# Side-chain replacements in an antibody Fv directed at HypC/HupF

The target is the bacterial hydrogenase assembly chaperone HypC/HupF: MCLAIPGKILSIQGEDLMRVGKVSFSGVVKEVNLAYLPEAEIGDYAIIHAGVAISIVDPAEAEQTLLDLQQI

The starting Fv, numbered sequentially along each chain (H: heavy, L: light, target residues unprefixed), is: VH: QVQLQQSGPRLVRPSQTLSLTCAISGDSVSSSYTTWSWIRQSPSRGLEWLGRTYYLFGWRNDYAVSVKSRITVNPDTSRNQFTLQLNSVTPEDTALYYCARHGVSGYGYAFDYWGQGTLVTVSS VL: QSALTQPASVSGSPGQSITISCTGTSSNIGRSKVVTWYQQHPDKAPKVLLYYVNKRPSGVSSRFSGSKSGNTASLTISGLQAEDQADYHCSSVANPNTLVFGGGTKLTVL

Modelled complex:
């Protein structure tokens, strides 16, 4: 089972196919493709799969998911 | 060149399901960086985005809150088309229905190609 | 009710400038640069007029310009011409994963 770990968008650059963001996963920052989520903005939490942001999640749900993962 | 050709019945009775089809030529319903939407237009509400389907690590859908309980948008890769099903229709669903391509790589996420439109009347 | 508010109609005389507003919220127009304007002539599908607030596709006249301030985007048409008589629609993106349109504005050239 693959766990979807939400990441917080810290910065965004580029447009269209070149749209990318720096995303934090508990302090670890990775570059992520944001081309599929034009509605994504700095401060949003996103679900990332294979380097691509596939959805935006509610901040409260994202924070609860991160808390739950810390208790494993 | 991308073309979208719509088909489906123009008259639907209340409580039935509205079903429309959009056939794609010049592109693929499973193309990367591309999503496929249904949009309707009425004098009282203007343009209203209903929902979309697209392929991104599996088939995905997003639906407008106003219709989410009644709508399904499905791809058909073998026929290179996608469909709209809107359940439990009422006269409020009478509108001109468009399918449209939402180019993720296009003009700022604009709808760049539209079908010809289908006027659907919901009436007894 | 449309997610974005536009005036129902505007009018102007040839050669004048007019502005069409599109007001949303901090959840769409107020936070996103994805703001699109469409021009729609009678019995035709909408066509992209402006994207990313103020960018013009190839072939769109420089008489069309756009801006955004706070939660309001604006389309300005300078040097109004008879062929500009059409419906104008704005759109944006909203969280979560949705697209929104304005109610549309009918432009009449007097």

Every structure and outcome here is a computed prediction, not a laboratory measurement.

1. The starting design is the initial reference, the best design so far. The first candidate has tyrosine in place of L:Arg31 and aspartate in place of L:Tyr52. The arginine forms a salt bridge with Asp44, touches Glu41 and hydrogen-bonds to the Glu39 backbone; L:Tyr52 touches Glu15 and hydrogen-bonds to Asp16. According to the prediction, the pair makes the binder much worse at holding the target. No reliable pose emerges, but removing a positive charge and adding a negative one probably suits this acidic surface poorly.

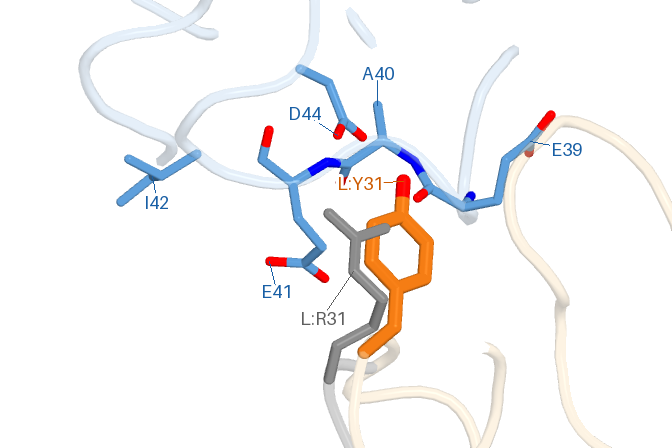
Tyrosine in place of L:Arg31, overlaid on the reference pose near Glu39, Glu41 and Asp44, with the old side chain gray, the new orange and the target blue. These views use one predicted model apiece and draw its polar contacts as dashes; a bond that most other predictions lack is treated as absent in the text.

2. Tyrosine in place of L:Lys55 accompanies histidine in place of L:Asn97. The lysine forms a salt bridge with Glu15, and the asparagine's backbone hydrogen-bonds to Glu39. This combination is expected to worsen binding greatly. Its contacts are uncertain, although tyrosine cannot supply the charge that pairs with Glu15, which may contribute.

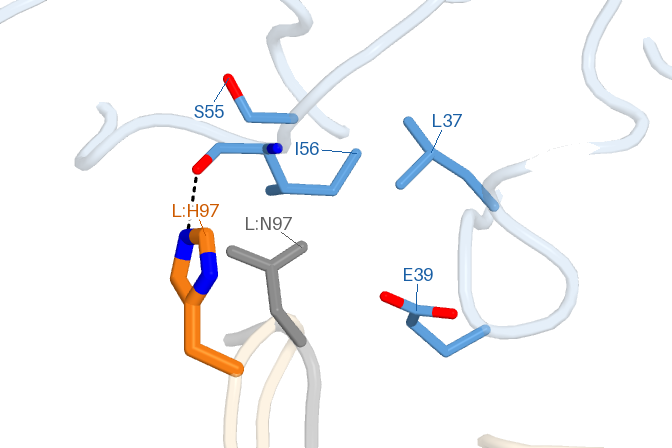
Histidine in place of L:Asn97, near Glu39, Ser55 and Ile56.

3. This candidate has phenylalanine in place of H:Arg60, which rests against Ile54, and histidine in place of L:Arg31, the partner of Asp44. It is predicted to bind far less strongly. The complex cannot be placed with confidence. Histidine is shorter than arginine and mostly neutral, so it plausibly fails to maintain the salt bridge.

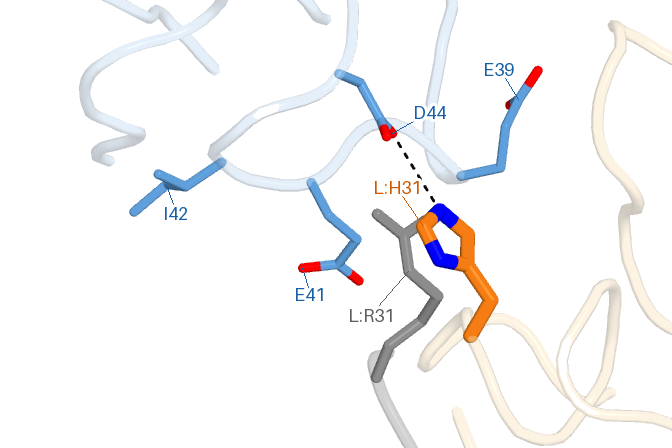
Histidine in place of L:Arg31, near Glu39, Glu41 and Asp44.

4. Lysine stands in place of both L:Arg31, beside Glu39, Glu41 and Asp44, and L:Val34, which touches Pro38. The pair sharply weakens modelled binding. With no dependable pose, the cause is open: lysine may lack arginine's hydrogen-bonding geometry at the first site, or bring an unwelcome charge against the proline ring at the second.

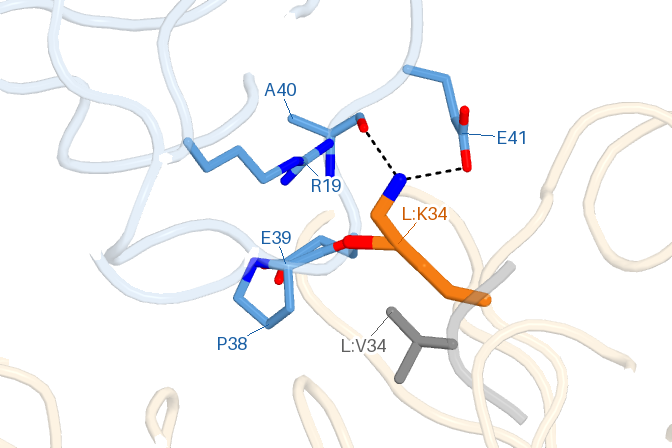
Lysine in place of L:Val34, near Arg19, Pro38 and Glu39.

5. Arginine in place of H:Tyr109 comes with methionine in place of L:Val34. Both original residues touch Pro38, and the tyrosine also lies against Ala35 and hydrogen-bonds to its backbone. The computed result is weaker binding, though the loss is smaller than in the preceding candidates. The new geometry is unresolved; two long, flexible side chains may fit poorly around Pro38.

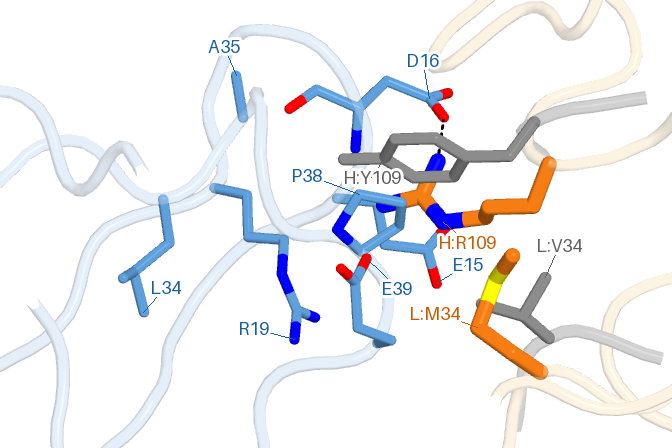
Arginine in place of H:Tyr109 and methionine in place of L:Val34, near Asp16, Ala35 and Pro38.

6. Here leucine is in place of H:Tyr33 and phenylalanine in place of L:Asn97, whose backbone bonds to Glu39. The tyrosine covers Leu17, Ala35 and Tyr36, hydrogen-bonding to Asn33 and, through its backbone, to Tyr36. Judged against the reference, the pair confers greatly diminished predicted binding. No trustworthy pose results, but leucine has neither the ring nor the hydroxyl that the original side-chain contacts appear to use.

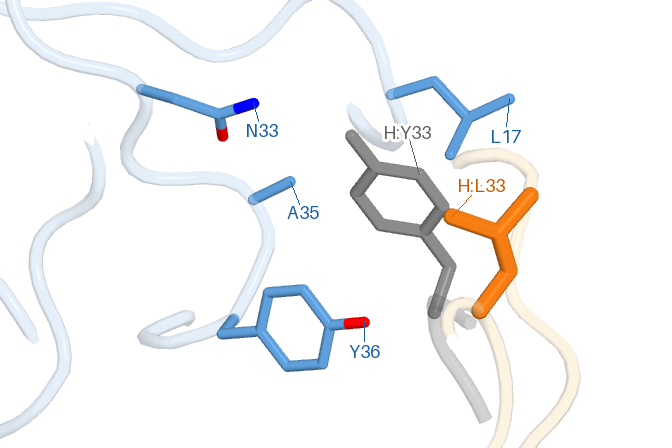
Leucine in place of H:Tyr33, overlaid on the reference pose near Leu17, Asn33, Ala35 and Tyr36.

7. This candidate has isoleucine in place of L:Val34, which touches Pro38, and lysine in place of L:Asn95, which touches Ile56. According to the prediction, the binder becomes better at holding the target. L:Ile34 keeps the proline contact, while L:Lys95 lies along Glu39 and forms salt bridges with Glu41 and Asp44. Elsewhere, L:Arg31 gains a salt bridge to Glu41, L:Tyr52 settles against Asp16, and H:Ser105 leaves Leu17. Better charge pairing is a likely reason, although the two replacements are not tested separately. Both are carried forward in the new reference.

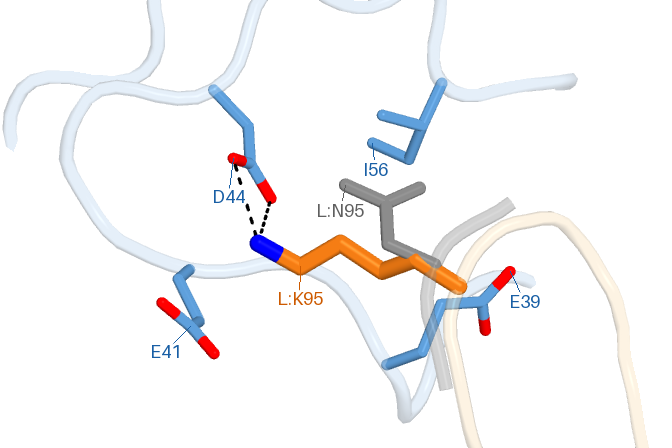
Lysine in place of L:Asn95, near Glu39, Glu41, Asp44 and Ile56.

8. Consider histidine in place of H:Arg60, which touches Ile54, with glycine in place of H:Tyr109, which contacts Ala35 and Pro38. This pair is expected to worsen binding severely. The pose is uncertain, but glycine removes an entire aromatic side chain and may leave both a gap and a more mobile loop.

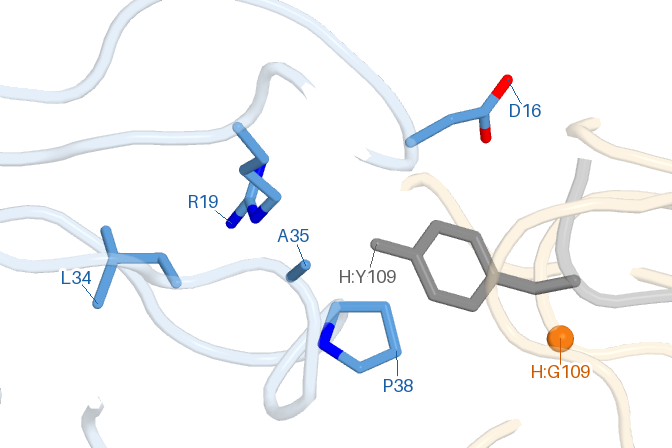
Glycine in place of H:Tyr109, near Asp16, Ala35 and Pro38.

9. Phenylalanine in place of L:Tyr52 is combined with leucine in place of L:Val93. The tyrosine touches and hydrogen-bonds to Asp16; the valine sits against Pro38 and Glu39. The variant is predicted to bind much less strongly. Its contacts cannot be assigned reliably. Although both replacements are conservative, the missing hydroxyl or crowding by the larger leucine could be responsible.

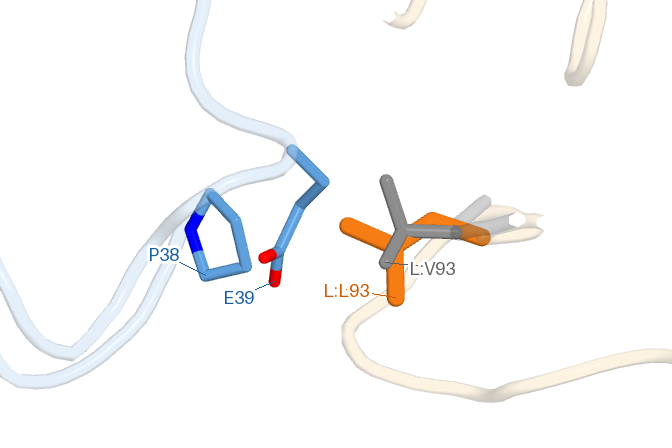
Leucine in place of L:Val93, overlaid on the reference pose near Pro38 and Glu39.

10. This candidate has arginine in place of H:Tyr33 and phenylalanine in place of H:Tyr109. Both tyrosines touch Ala35, and they hydrogen-bond to Asn33 and the Ala35 backbone, respectively. The pair greatly weakens modelled binding and yields no settled pose. A charge beside the nonpolar Leu17 and Ala35 may be costly, as may the loss of either hydroxyl.

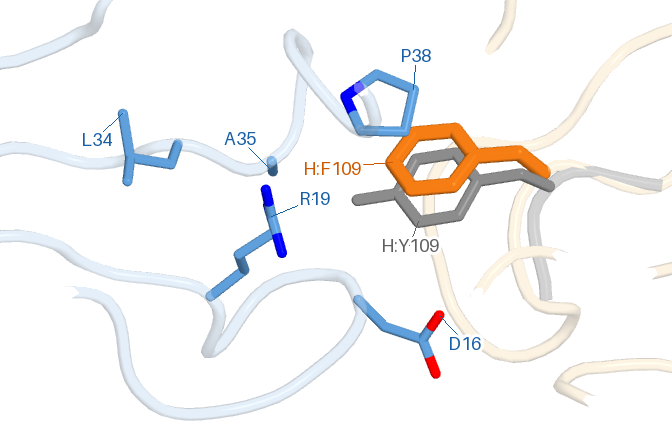
Phenylalanine in place of H:Tyr109, near Leu34, Ala35 and Pro38.

11. Now phenylalanine stands in place of both H:Tyr33 and H:Tyr109, the same partners of Asn33 and Ala35. The computed result is much weaker binding. The rings still cover Leu17, Ala35, Tyr36 and Pro38, and the backbone bond to Tyr36 survives, but both side-chain hydrogen bonds disappear. Packing also lapses between H:Phe57 and Ile54, L:Tyr52 and Asp16, and L:Lys95 and Asp44. Since only two hydroxyls are removed, at least one probably matters greatly.

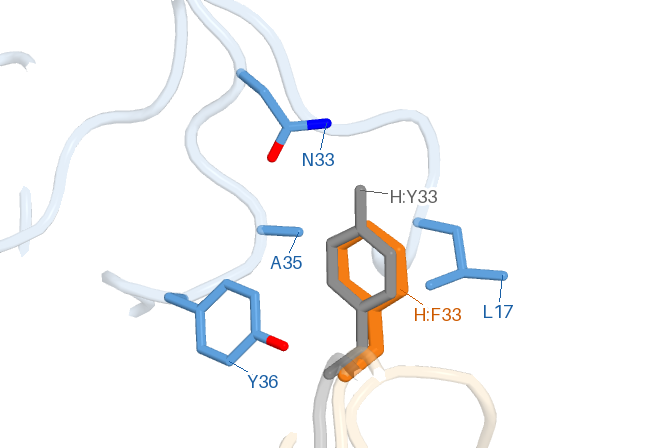
Phenylalanine in place of H:Tyr33, near Leu17, Asn33, Ala35 and Tyr36.

12. Valine in place of H:Leu56 accompanies arginine in place of H:Phe57. The leucine touches Tyr36 and Ile54, and the phenylalanine spans His49, Ala50, Val52 and Ile54. Judged against the reference, predicted binding is greatly diminished. No clear pose emerges; this largely hydrophobic patch probably disfavors the added charge, the shorter valine or both.

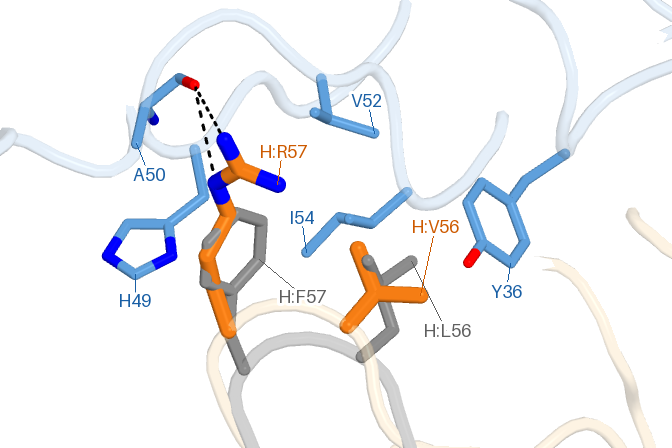
Valine in place of H:Leu56 and arginine in place of H:Phe57, near Tyr36, His49, Val52 and Ile54.

13. The sole replacement is arginine in place of L:Lys55, the salt-bridge partner of Glu15. According to the prediction, it makes the binder better at holding the target. The salt bridge persists, and H:Tyr109 gains packing against Asp16 as L:Tyr52 loses it. Arginine's longer reach and broad guanidinium group may engage the carboxylate more favorably. This candidate becomes the reference.

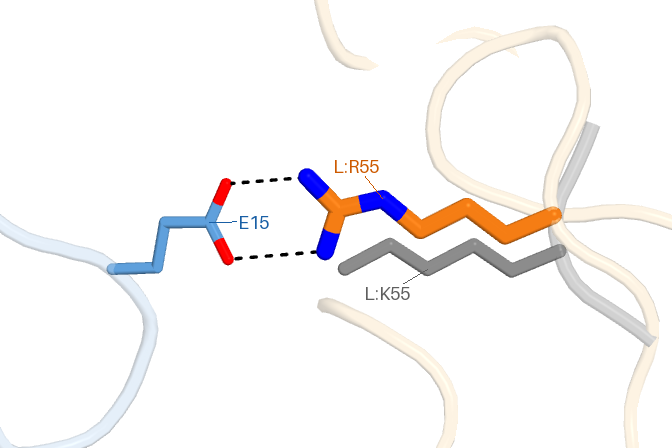
Arginine in place of L:Lys55, beside Glu15.

14. Consider valine in place of H:Thr34, which only grazes Tyr36, with leucine in place of H:Phe57, which contacts His49, Ala50, Val52 and Ile54. The pair is expected to improve binding. H:Val34 makes no persistent target contact, and H:Leu57 retains only His49 and Ala50, so the local contacts do not explain the gain. A small repositioning may: H:Leu56 regains Val52, the H:Tyr33 bond to Asn33 registers anew, and L:Asn97 hydrogen-bonds to the Ile54 backbone. Both replacements enter the reference.

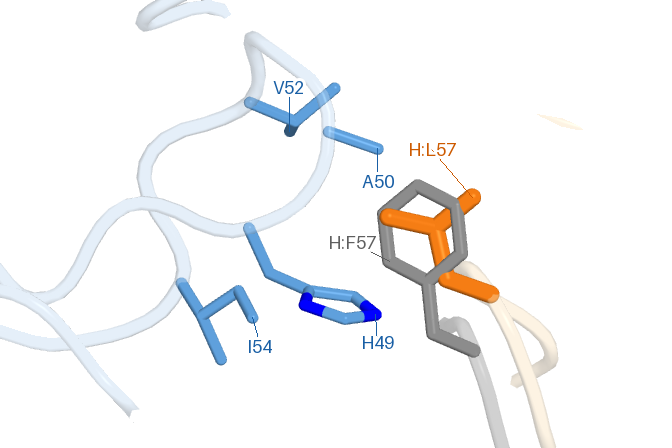
Leucine in place of H:Phe57, near His49, Ala50, Val52 and Ile54.

15. This candidate has tyrosine in place of H:Leu57, beside His49 and Ala50, and valine in place of H:Tyr109, which touches Asp16, Ala35 and Pro38. It is predicted to bind far less strongly. The pose is unreliable, but a valine side chain cannot hydrogen-bond to the Ala35 backbone, and the bulkier, more polar H:Tyr57 may add to the loss.

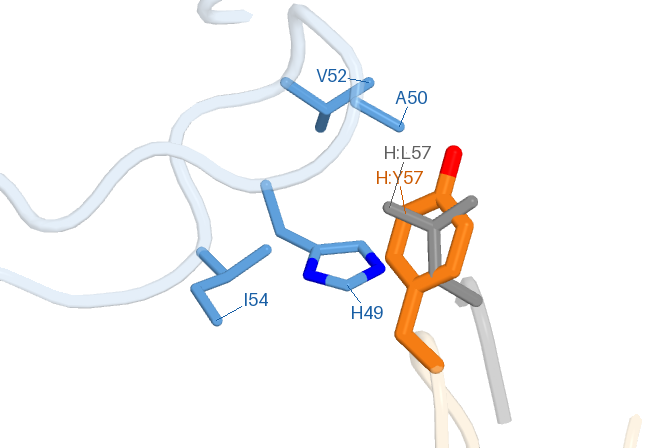
Tyrosine in place of H:Leu57, near His49, Ala50, Val52 and Ile54.

16. Valine in place of H:Leu56 comes with proline in place of L:Ala94. The leucine lies against Tyr36 and Val52, while the alanine scarcely reaches Glu39. The pair sharply weakens modelled binding, leaving the new contacts undefined. Valine may fall short of the hydrophobic patch, or proline may distort the loop that presents L:Lys95.

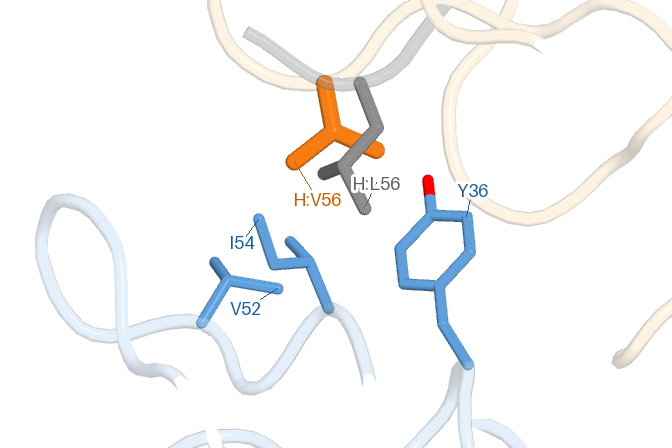
Valine in place of H:Leu56, near Tyr36, Val52 and Ile54.

The best design overall is candidate 14, which carries H:Val34, H:Leu57, L:Ile34, L:Arg55 and L:Lys95. Its predicted binding is far better than that of the starting design, and its interface is modelled with moderate confidence.

Its sequence is: VH: QVQLQQSGPRLVRPSQTLSLTCAISGDSVSSSYVTWSWIRQSPSRGLEWLGRTYYLLGWRNDYAVSVKSRITVNPDTSRNQFTLQLNSVTPEDTALYYCARHGVSGYGYAFDYWGQGTLVTVSS VL: QSALTQPASVSGSPGQSITISCTGTSSNIGRSKIVTWYQQHPDKAPKVLLYYVNRRPSGVSSRFSGSKSGNTASLTISGLQAEDQADYHCSSVAKPNTLVFGGGTKLTVL

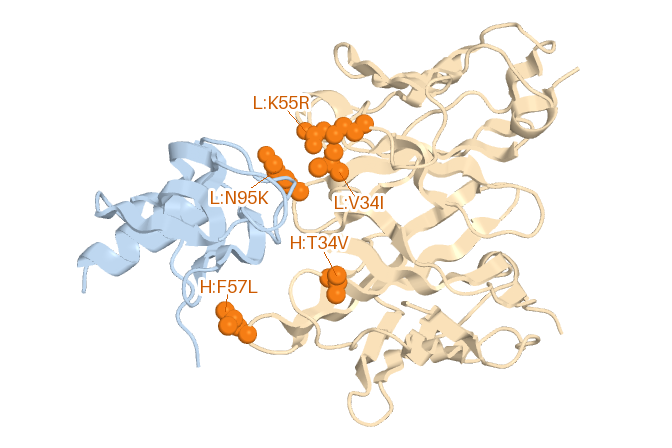
The final complex, with the target pale blue, the binder pale orange and the replaced side chains as orange spheres.

The predictions favor a binder that meets this target's acidic residues with positive light-chain side chains: L:Arg55 at Glu15, L:Arg31 at Glu41, and L:Lys95 at Glu41 and Asp44. They also favor tyrosines that both pack and hydrogen-bond, with H:Tyr33 at Asn33, Ala35 and Tyr36, H:Tyr109 at Ala35 and Pro38, and L:Tyr52 at Asp16. Aliphatic side chains suit the nonpolar patches, with L:Ile34 and L:Val93 around Pro38, H:Leu56 against Tyr36 and Val52, and H:Leu57 against His49 and Ala50. H:Tyr54 and H:Arg60 add packing on Tyr36 and Ile54, and L:Asn97 supplies hydrogen bonds to Glu39, Ile54 and Ser55.

The predictions argue against removing those positive charges or tyrosine hydroxyls, placing charge against the nonpolar patches, and shortening H:Leu56 or H:Tyr109. Only the preference for arginine over lysine opposite Glu15 rests on a single replacement; the others are inferred from paired replacements and modelled contacts.